Biochemist: Which surface of the target does this minibinder cover?

Structural biologist: The target is an ATP-binding protein from Actinomycetota. The 70-residue binder covers a largely hydrophobic helix, the edge of a neighbouring sheet and part of a more polar helical face. Every structure and binding effect here is a computational prediction, with no experimental measurement behind it.

Biochemist: The target sequence is: MTHSHIAFSRSITVQPDTSQLYEVRRFVESVAADATLDSERTFDLMVAVSEACANAVEHSGSPGLPVKVKAACRGGRLVIQICDYGGFRLPSTANGFQRDHRGLGLPLMVALMDEVRIAKLSGGGTKVTLSVKLPAPALC

The starting binder is: MRRELLIRLIEALSELLRANEPEIEEFFSSPAGPEIPLKNKELSKEIRKLLLEFRKAGGSVFHGARFEVR

Each variant edits the best binder so far, which we call the template. I only have budget for variants that improve binding. Does Leu38→Val/Arg48→Lys qualify?

Structural biologist: It doesn't; predicted binding drops sharply. In the template, loop residue Leu38 rests against target Leu106, Val110 and Ile118, while Arg48, in the second helix, hydrogen-bonds to the backbone of target Ala111. The variant has no reliable placement. Shorter side chains might miss those partners, but neither edit can be singled out.

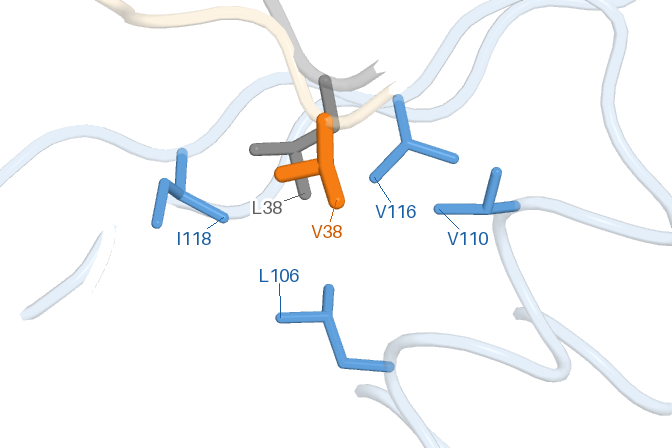
Leu38→Val near target Leu106, Val110, Val116 and Ile118, with the old side chain gray, the new one orange and target residues blue. These views use one predicted model apiece and draw its polar contacts as dashes; the text counts only contacts that most of the models share.

Biochemist: Rank Leu17→Ile/Glu35→Tyr against the template: which binds more strongly?

Structural biologist: The template, by a wide predicted margin. Its first-helix Leu17 touches target Pro107, and its loop Glu35 forms a salt bridge with target Lys127 and a hydrogen bond with Thr129. Tyrosine lacks that charge and isoleucine branches closer to the backbone; either might explain why the variant cannot be placed with confidence.

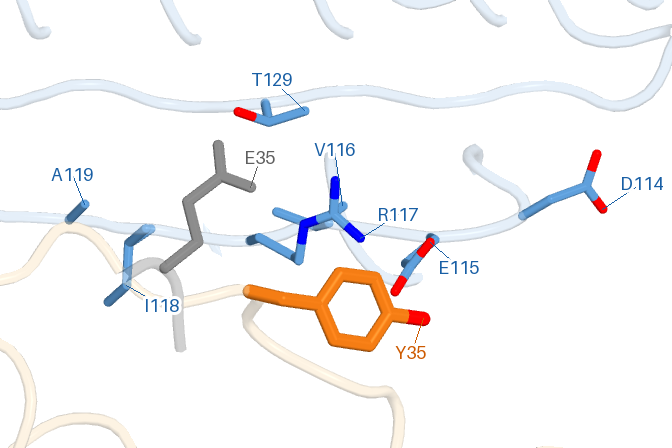
Glu35→Tyr near target Arg117, Ala119 and Thr129, with the variant laid onto the template's pose.

Biochemist: Does Phe27→Ile/Phe28→Leu undermine what the template already does well?

Structural biologist: No, it is predicted to keep pace. Both sit late in the first helix. Ile27 retains target Ile118 and Lys120 but gives up Ala119 and Thr126, while Leu28 trades target Ala94 and Phe97 for Leu90. Smaller hydrophobic side chains seem adequate, but without a gain the template stays.

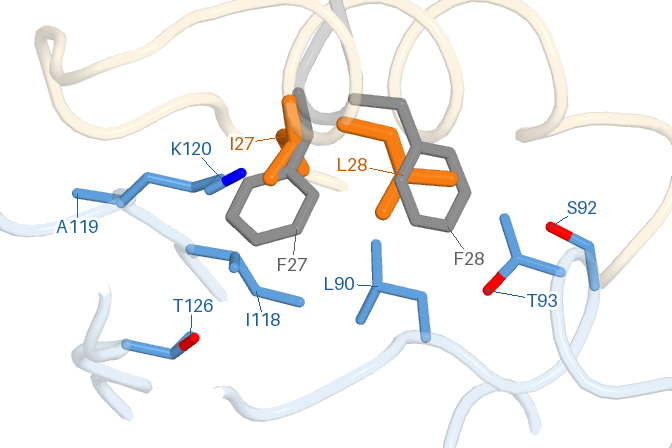
Phe27→Ile/Phe28→Leu beside target Leu90, Ile118, Lys120 and Thr126.

Biochemist: Does Leu16→Tyr/Phe28→Trp leave binding intact?

Structural biologist: No, it badly impairs modelled binding. Leu16, in the binder's first helix, normally fits against target Pro107, Val110 and Ala111, and binder Phe28 against target Ala94 and Phe97. Both replacements are bulkier, so crowding is plausible, though there is no trustworthy pose to confirm it.

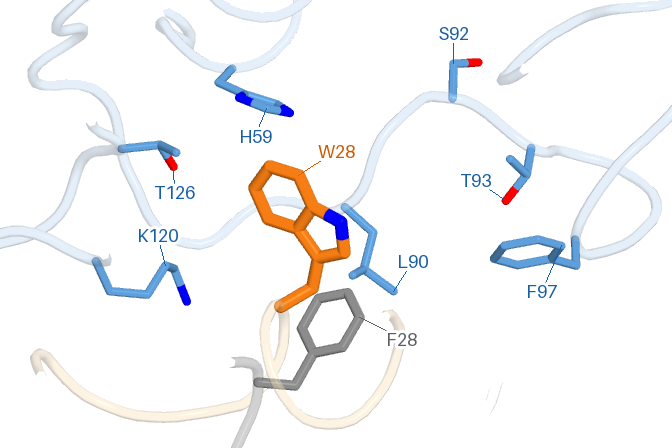
Phe28→Trp among target Leu90, Thr93, Phe97 and Lys120.

Biochemist: If Leu13→Lys/Leu16→Ile were made, would binding suffer?

Structural biologist: Yes, it is expected to suffer greatly, and the arrangement becomes uncertain. The binder's first helix sets Leu13 against target Leu104, Pro107 and Leu108, a greasy patch that probably accommodates a charge poorly. Isoleucine at 16 may also alter the fit against target Val110 and Ala111.

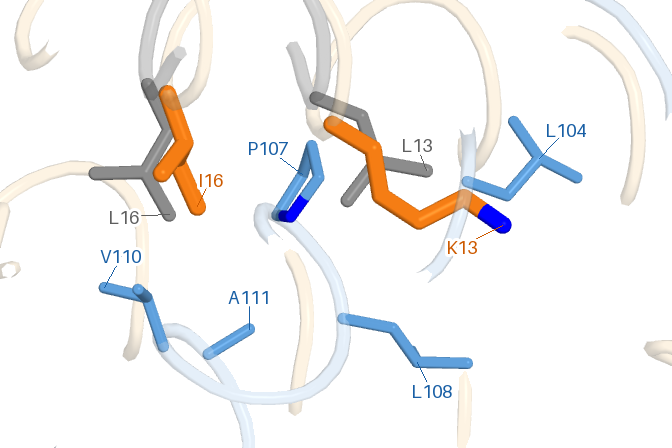
Leu13→Lys/Leu16→Ile facing target Leu104, Pro107, Leu108, Val110 and Ala111.

Biochemist: Is Leu17→Val/Ile47→Ser a stronger or weaker binder than the template?

Structural biologist: Much weaker, as modelled. Val17 still reaches target Pro107 and adds Phe97, but in the second helix Ser47 loses isoleucine's contact with target Ala111. The binder shifts, and its Ser44 and Arg48 also leave that alanine, although its Leu43 moves in. A small polar residue may be too little to seat this helix.

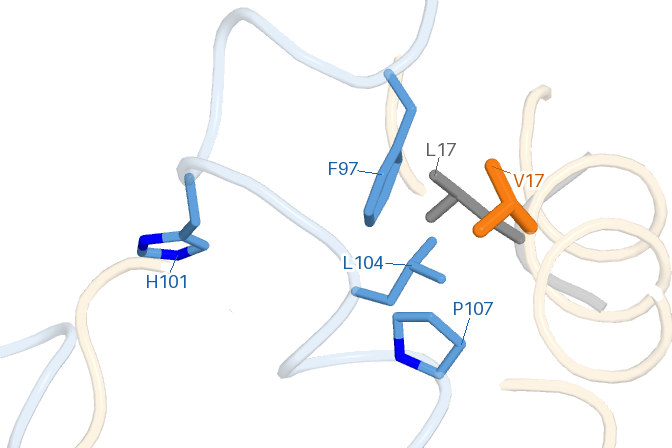
Leu17→Val near target Phe97, His101, Leu104 and Pro107.

Biochemist: Does Leu38→Met/Arg48→Val qualify for my budget?

Structural biologist: It doesn't; predicted binding is flat. Met38 keeps leucine's partners and its backbone bond to target Val116, and now packs against that valine too. Val48 loses arginine's hydrogen bond and only grazes target Ala111. A long, flexible hydrophobic residue appears acceptable at 38, and the arginine is either dispensable or compensated for.

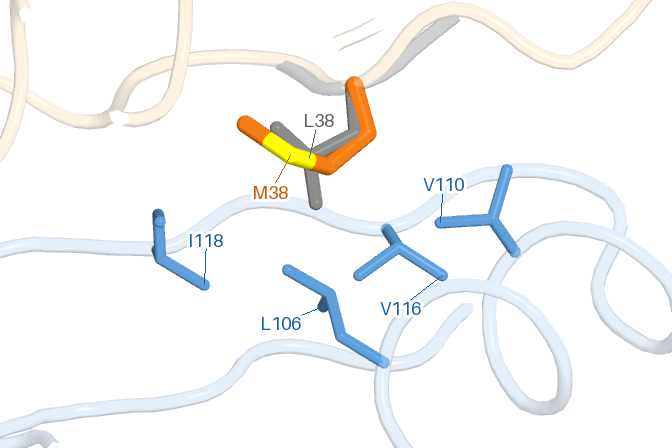
Leu38→Met beside target Leu106, Val110, Val116 and Ile118.

Biochemist: Which binds more strongly, Leu13→Val/Ser44→Ala or the template?

Structural biologist: The template is predicted to be far stronger. Its Leu13 spans target Leu104, Pro107 and Leu108, and its second-helix Ser44 touches target Ala111; the variant's contacts cannot be trusted. Both variants that replace Leu13 fare badly, suggesting that leucine's reach and greasiness matter, though each carries another edit.

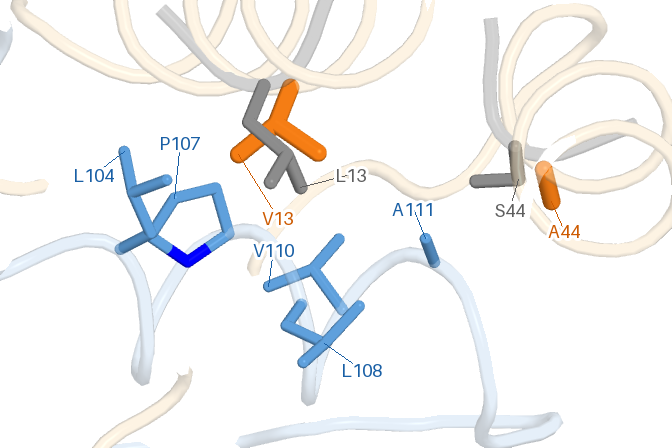
Leu13→Val/Ser44→Ala near target Leu104, Pro107, Leu108 and Ala111.

Biochemist: Does Ile10→Phe/Phe27→Glu undermine the template?

Structural biologist: Yes, computed binding declines. In the first helix, Phe10 leans on target Leu104, which isoleucine only brushes. Glu27 keeps target Ala119 and bonds to the Lys120 backbone, but loses packing against Ile118, Lys120 and Thr126. Binder Ile24 also leaves target Leu106. The lost hydrophobic cover probably outweighs the gains.

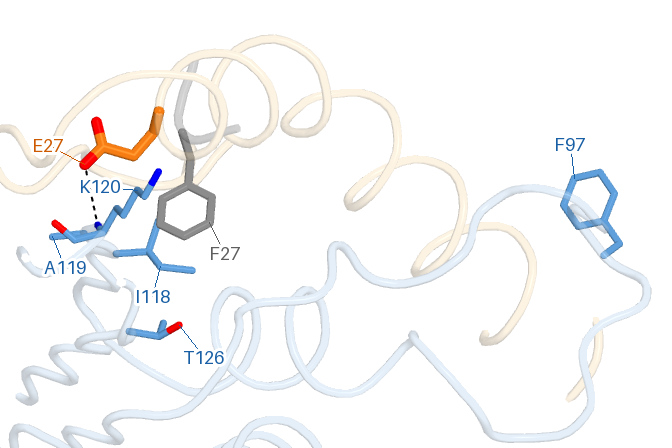
Phe27→Glu among target Ile118, Ala119, Lys120 and Thr126.

Biochemist: Does Phe27→Leu/Ile36→Thr leave binding intact?

Structural biologist: No, it impairs predicted binding. Leu27 retains target Ile118 and adds Phe88, but covers less of the sheet. In the binder's loop, Thr36 preserves the backbone bond to target Ile118. Since isoleucine is tolerated at 27 in an earlier variant, the more polar threonine may contribute; the contacts don't settle it.

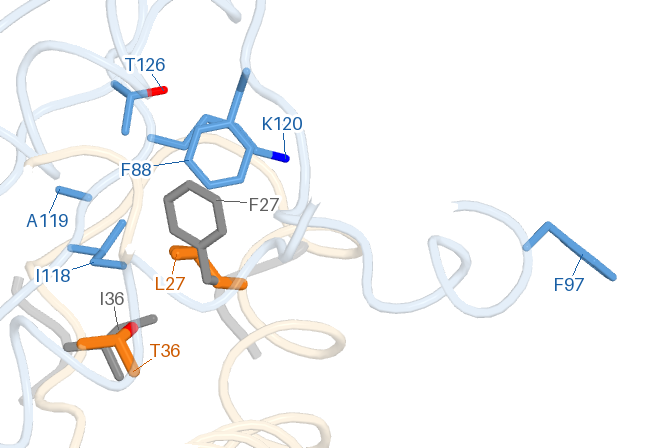
Phe27→Leu/Ile36→Thr near target Phe88, Ile118, Ala119 and Lys120.

Biochemist: With Phe28→Thr/Ala65→Ser, would binding suffer?

Structural biologist: No, it is expected to hold steady. Thr28 loses the ring's contacts with target Ala94 and Phe97 but keeps the backbone bond to Lys120. Ser65, in the binder's tail, still touches target Leu104 while losing a backbone bond to Glu51. Again, position 28 seems not to need a ring.

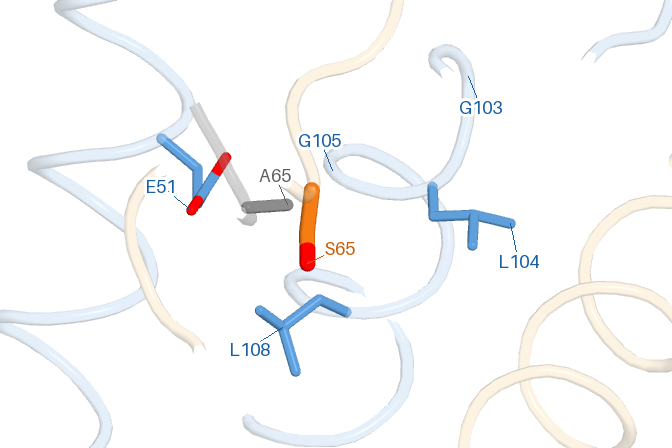
Ala65→Ser beside target Glu51, Leu104 and Leu108.

Biochemist: Is Leu52→Arg/Ala65→Gly stronger or weaker than the template?

Structural biologist: Stronger in the prediction, so it becomes the template. Position 52, in the second helix, has no lasting target contact before or after. Gly65 keeps the backbone bond to target Glu51 but stops packing against Leu104. These contacts don't explain the gain. Arginine may suit an exposed site, or glycine may let the tail bend more easily.

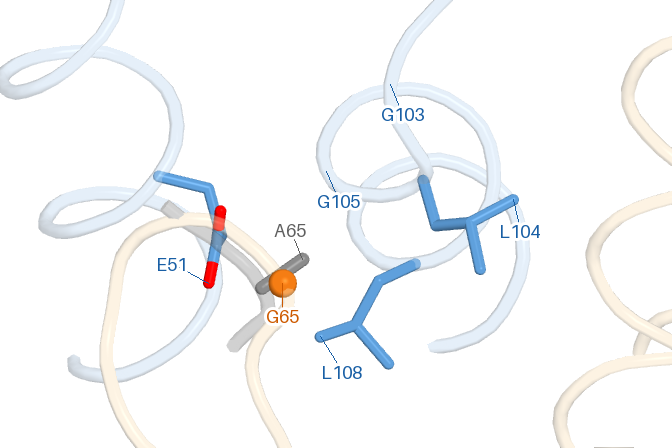
Ala65→Gly beside target Glu51, Leu104 and Leu108.

Biochemist: Does Ile36→Trp/Arg48→Val earn a place in my budget?

Structural biologist: It doesn't; computed binding goes down. Trp36 keeps the backbone bond to target Ile118 without gaining any packing, and Val48 forfeits the hydrogen bond to target Ala111. Valine at 48 is tolerated alongside Met38, which casts some suspicion on the bulky tryptophan, though the background differs.

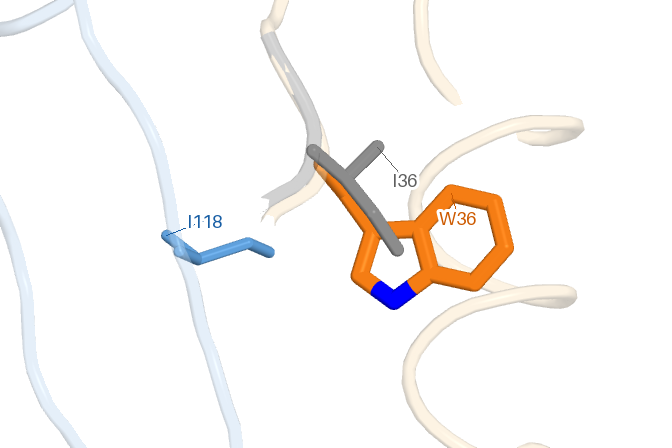
Ile36→Trp next to target Ile118.

Biochemist: Rank Ile10→Val/Asn40→Leu against the template.

Structural biologist: The template is modelled to bind far more strongly. Its Ile10 now rests on target Leu104, and its loop Asn40 lightly touches target Val110. The variant finds no convincing pose. Valine may be too short, or the loop may need a polar residue at 40.

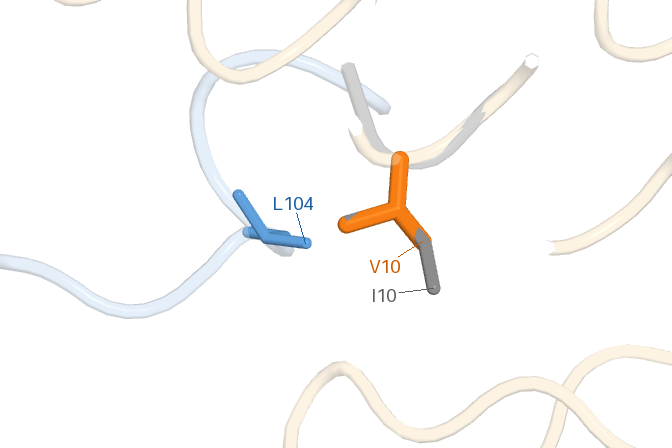
Ile10→Val near target Leu104, with the variant laid onto the template's pose.

Biochemist: Does Phe28→Arg/Pro34→Asn undermine what the template does well?

Structural biologist: No, it builds on it, and the predicted gain carries both edits forward. Arg28 keeps the backbone bond to target Lys120, and loop residue Asn34, like proline, only skims target Ile118 and Ala119. Elsewhere, binder Leu17 gains target Pro91, and binder Ile24 and Phe27 gain target Leu90. The first helix may settle better against that target loop, but neither edit alone can take the credit.

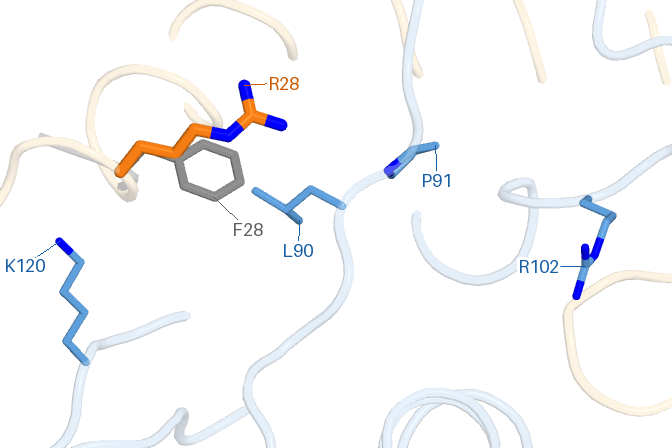
Phe28→Arg among target Leu90, Pro91, Arg102 and Lys120.

Biochemist: Does Asn20→Ile/Lys39→Met leave binding intact?

Structural biologist: Yes, and predicted binding improves, making this the template. In the first helix, Asn20 hardly reaches target Val110, whereas Ile20 packs against target Leu106, plausibly extending the binder's hydrophobic face. Loop position 39 only grazes target Val110 either way. Binder Phe62 also gains target Phe43 and Val47, so the benefit need not be purely local.

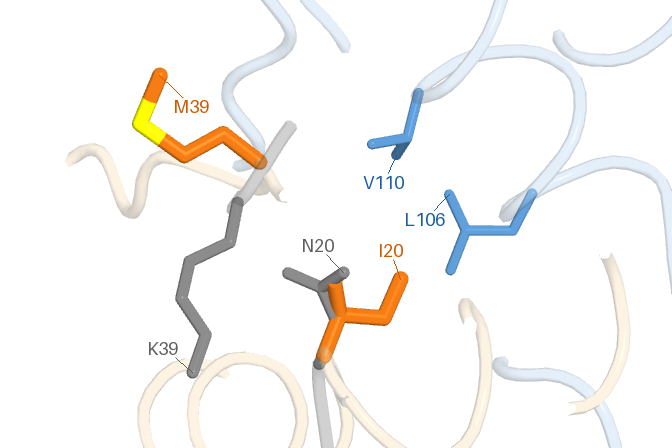
Asn20→Ile/Lys39→Met beside target Leu106 and Val110.

Biochemist: If Ile10→Thr/Phe62→Leu were made, would binding suffer?

Structural biologist: Yes, severely, according to the prediction. The template's tail lays Phe62 across target Arg25, Phe43, Val47 and Ser50, whereas leucine merely brushes target Glu51. Thr10 loses isoleucine's contact, now with target His101, and the binder shifts. Giving up hydrophobic contacts at two sites probably loosens its hold.

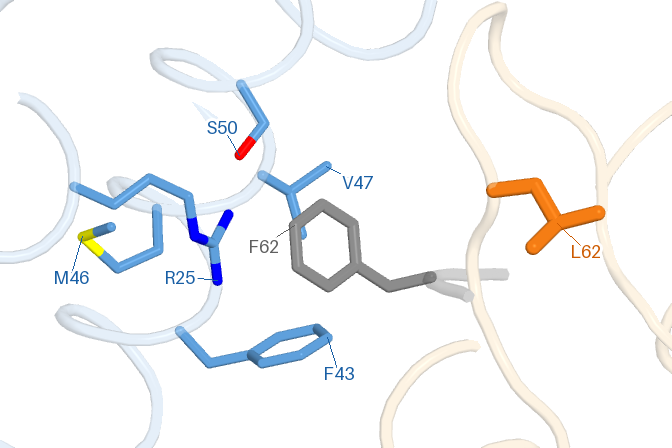
Phe62→Leu near target Arg25, Phe43, Val47 and Ser50.

Biochemist: Is Ser14→Glu/Glu21→Arg a stronger or weaker binder?

Structural biologist: Weaker, as computed. Both are in the first helix. Position 14 stays in glancing contact with target Leu104, while Arg21 reaches target Leu90, where glutamate has no steady partner. However, the binder moves: its Phe27 loses target Thr126, and its Ala32 loses target Lys120 and Ser122. The new contact may come at the expense of those along the sheet.

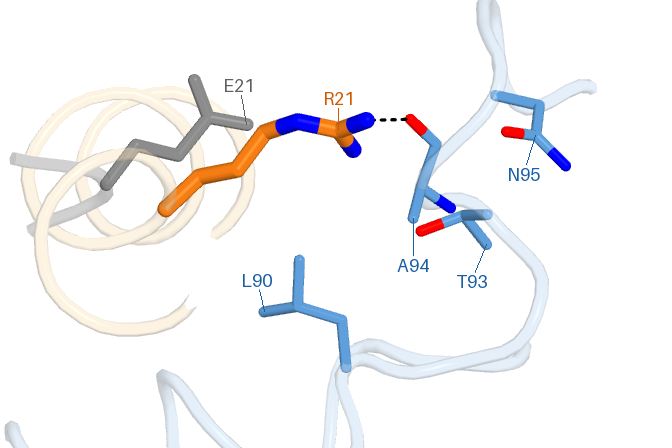
Glu21→Arg near target Leu90, Thr93, Ala94 and Asn95.

Biochemist: On the same budget, does Met39→Arg/His63→Pro qualify?

Structural biologist: It doesn't; modelled binding is flat. Position 39 still just brushes target Val110. In the tail, Pro63 skims target Ser50, where histidine has no stable contact. Binder Phe62 loses target Phe43, Val47 and Ser50, while binder Gly65 gains a backbone bond to target Glu51, so the changes may offset each other.

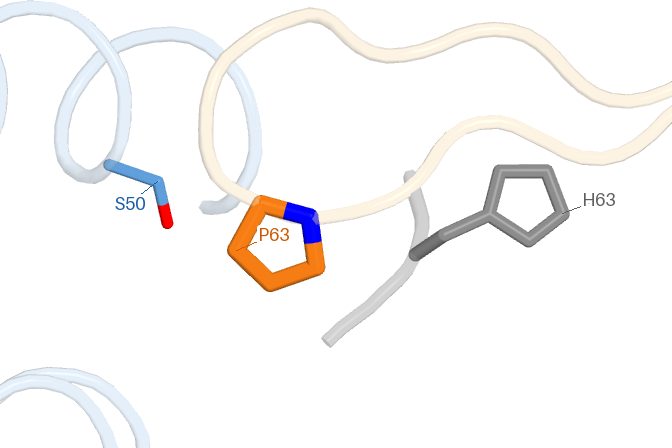
His63→Pro near target Ser50, with the template laid onto the variant's pose.

Biochemist: Which design is best overall?

Structural biologist: The one carrying Leu52→Arg/Ala65→Gly, Phe28→Arg/Pro34→Asn and Asn20→Ile/Lys39→Met. It is predicted to bind far better than the starting binder, with a confidently modelled interface.

Its sequence is: MRRELLIRLIEALSELLRAIEPEIEEFRSSPAGNEIPLMNKELSKEIRKLLREFRKAGGSVFHGGRFEVR

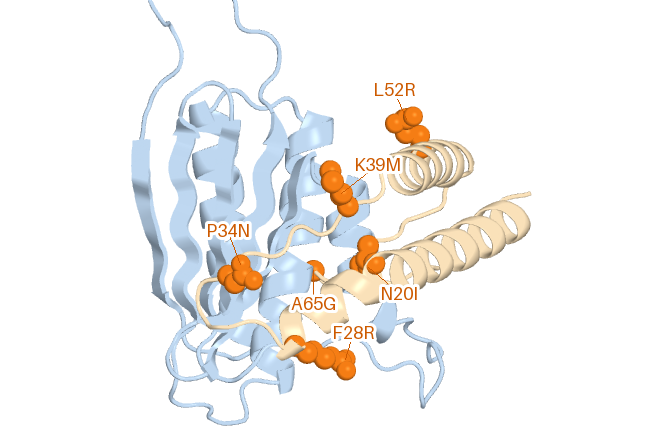
The final complex, with the target pale blue, the binder pale orange and side chains that differ from the start as orange spheres.

Biochemist: So what does this target want from a binder?

Structural biologist: The predictions favor a continuous hydrophobic face on the first helix. Binder Leu13, Leu16 and Leu17 surround target Pro107, binder Ile20 and Ile24 cover target Leu106, and binder Ile10 meets target His101. Position 27 suits a hydrophobic side chain against target Ile118, phenylalanine or possibly isoleucine, while 28 accepts leucine, threonine or arginine.

The binder's loop pairs its backbone with target Val116, Ile118 and Lys120. There the predictions favor leucine or methionine at 38, and glutamate at 35 opposite target Lys127. The second helix holds target Ala111 through Ser44, hydrophobic Ile47 and the more replaceable Arg48, and its Arg55 pairs with target Asp44. In the tail, Arg66 pairs with target Glu51 and Glu58, while binder Phe62 and Phe67 supply aromatic packing, although positions 55, 66 and 67 are untested.

Because the edits come in pairs, the cautions are inferences. The predictions argue against charge at 13 or 27, smaller side chains at 10, 13, 38, 47 or 62, and large rings at 16, 35 or 36. They favor extending the hydrophobic face while keeping the loop seated along the target's sheet.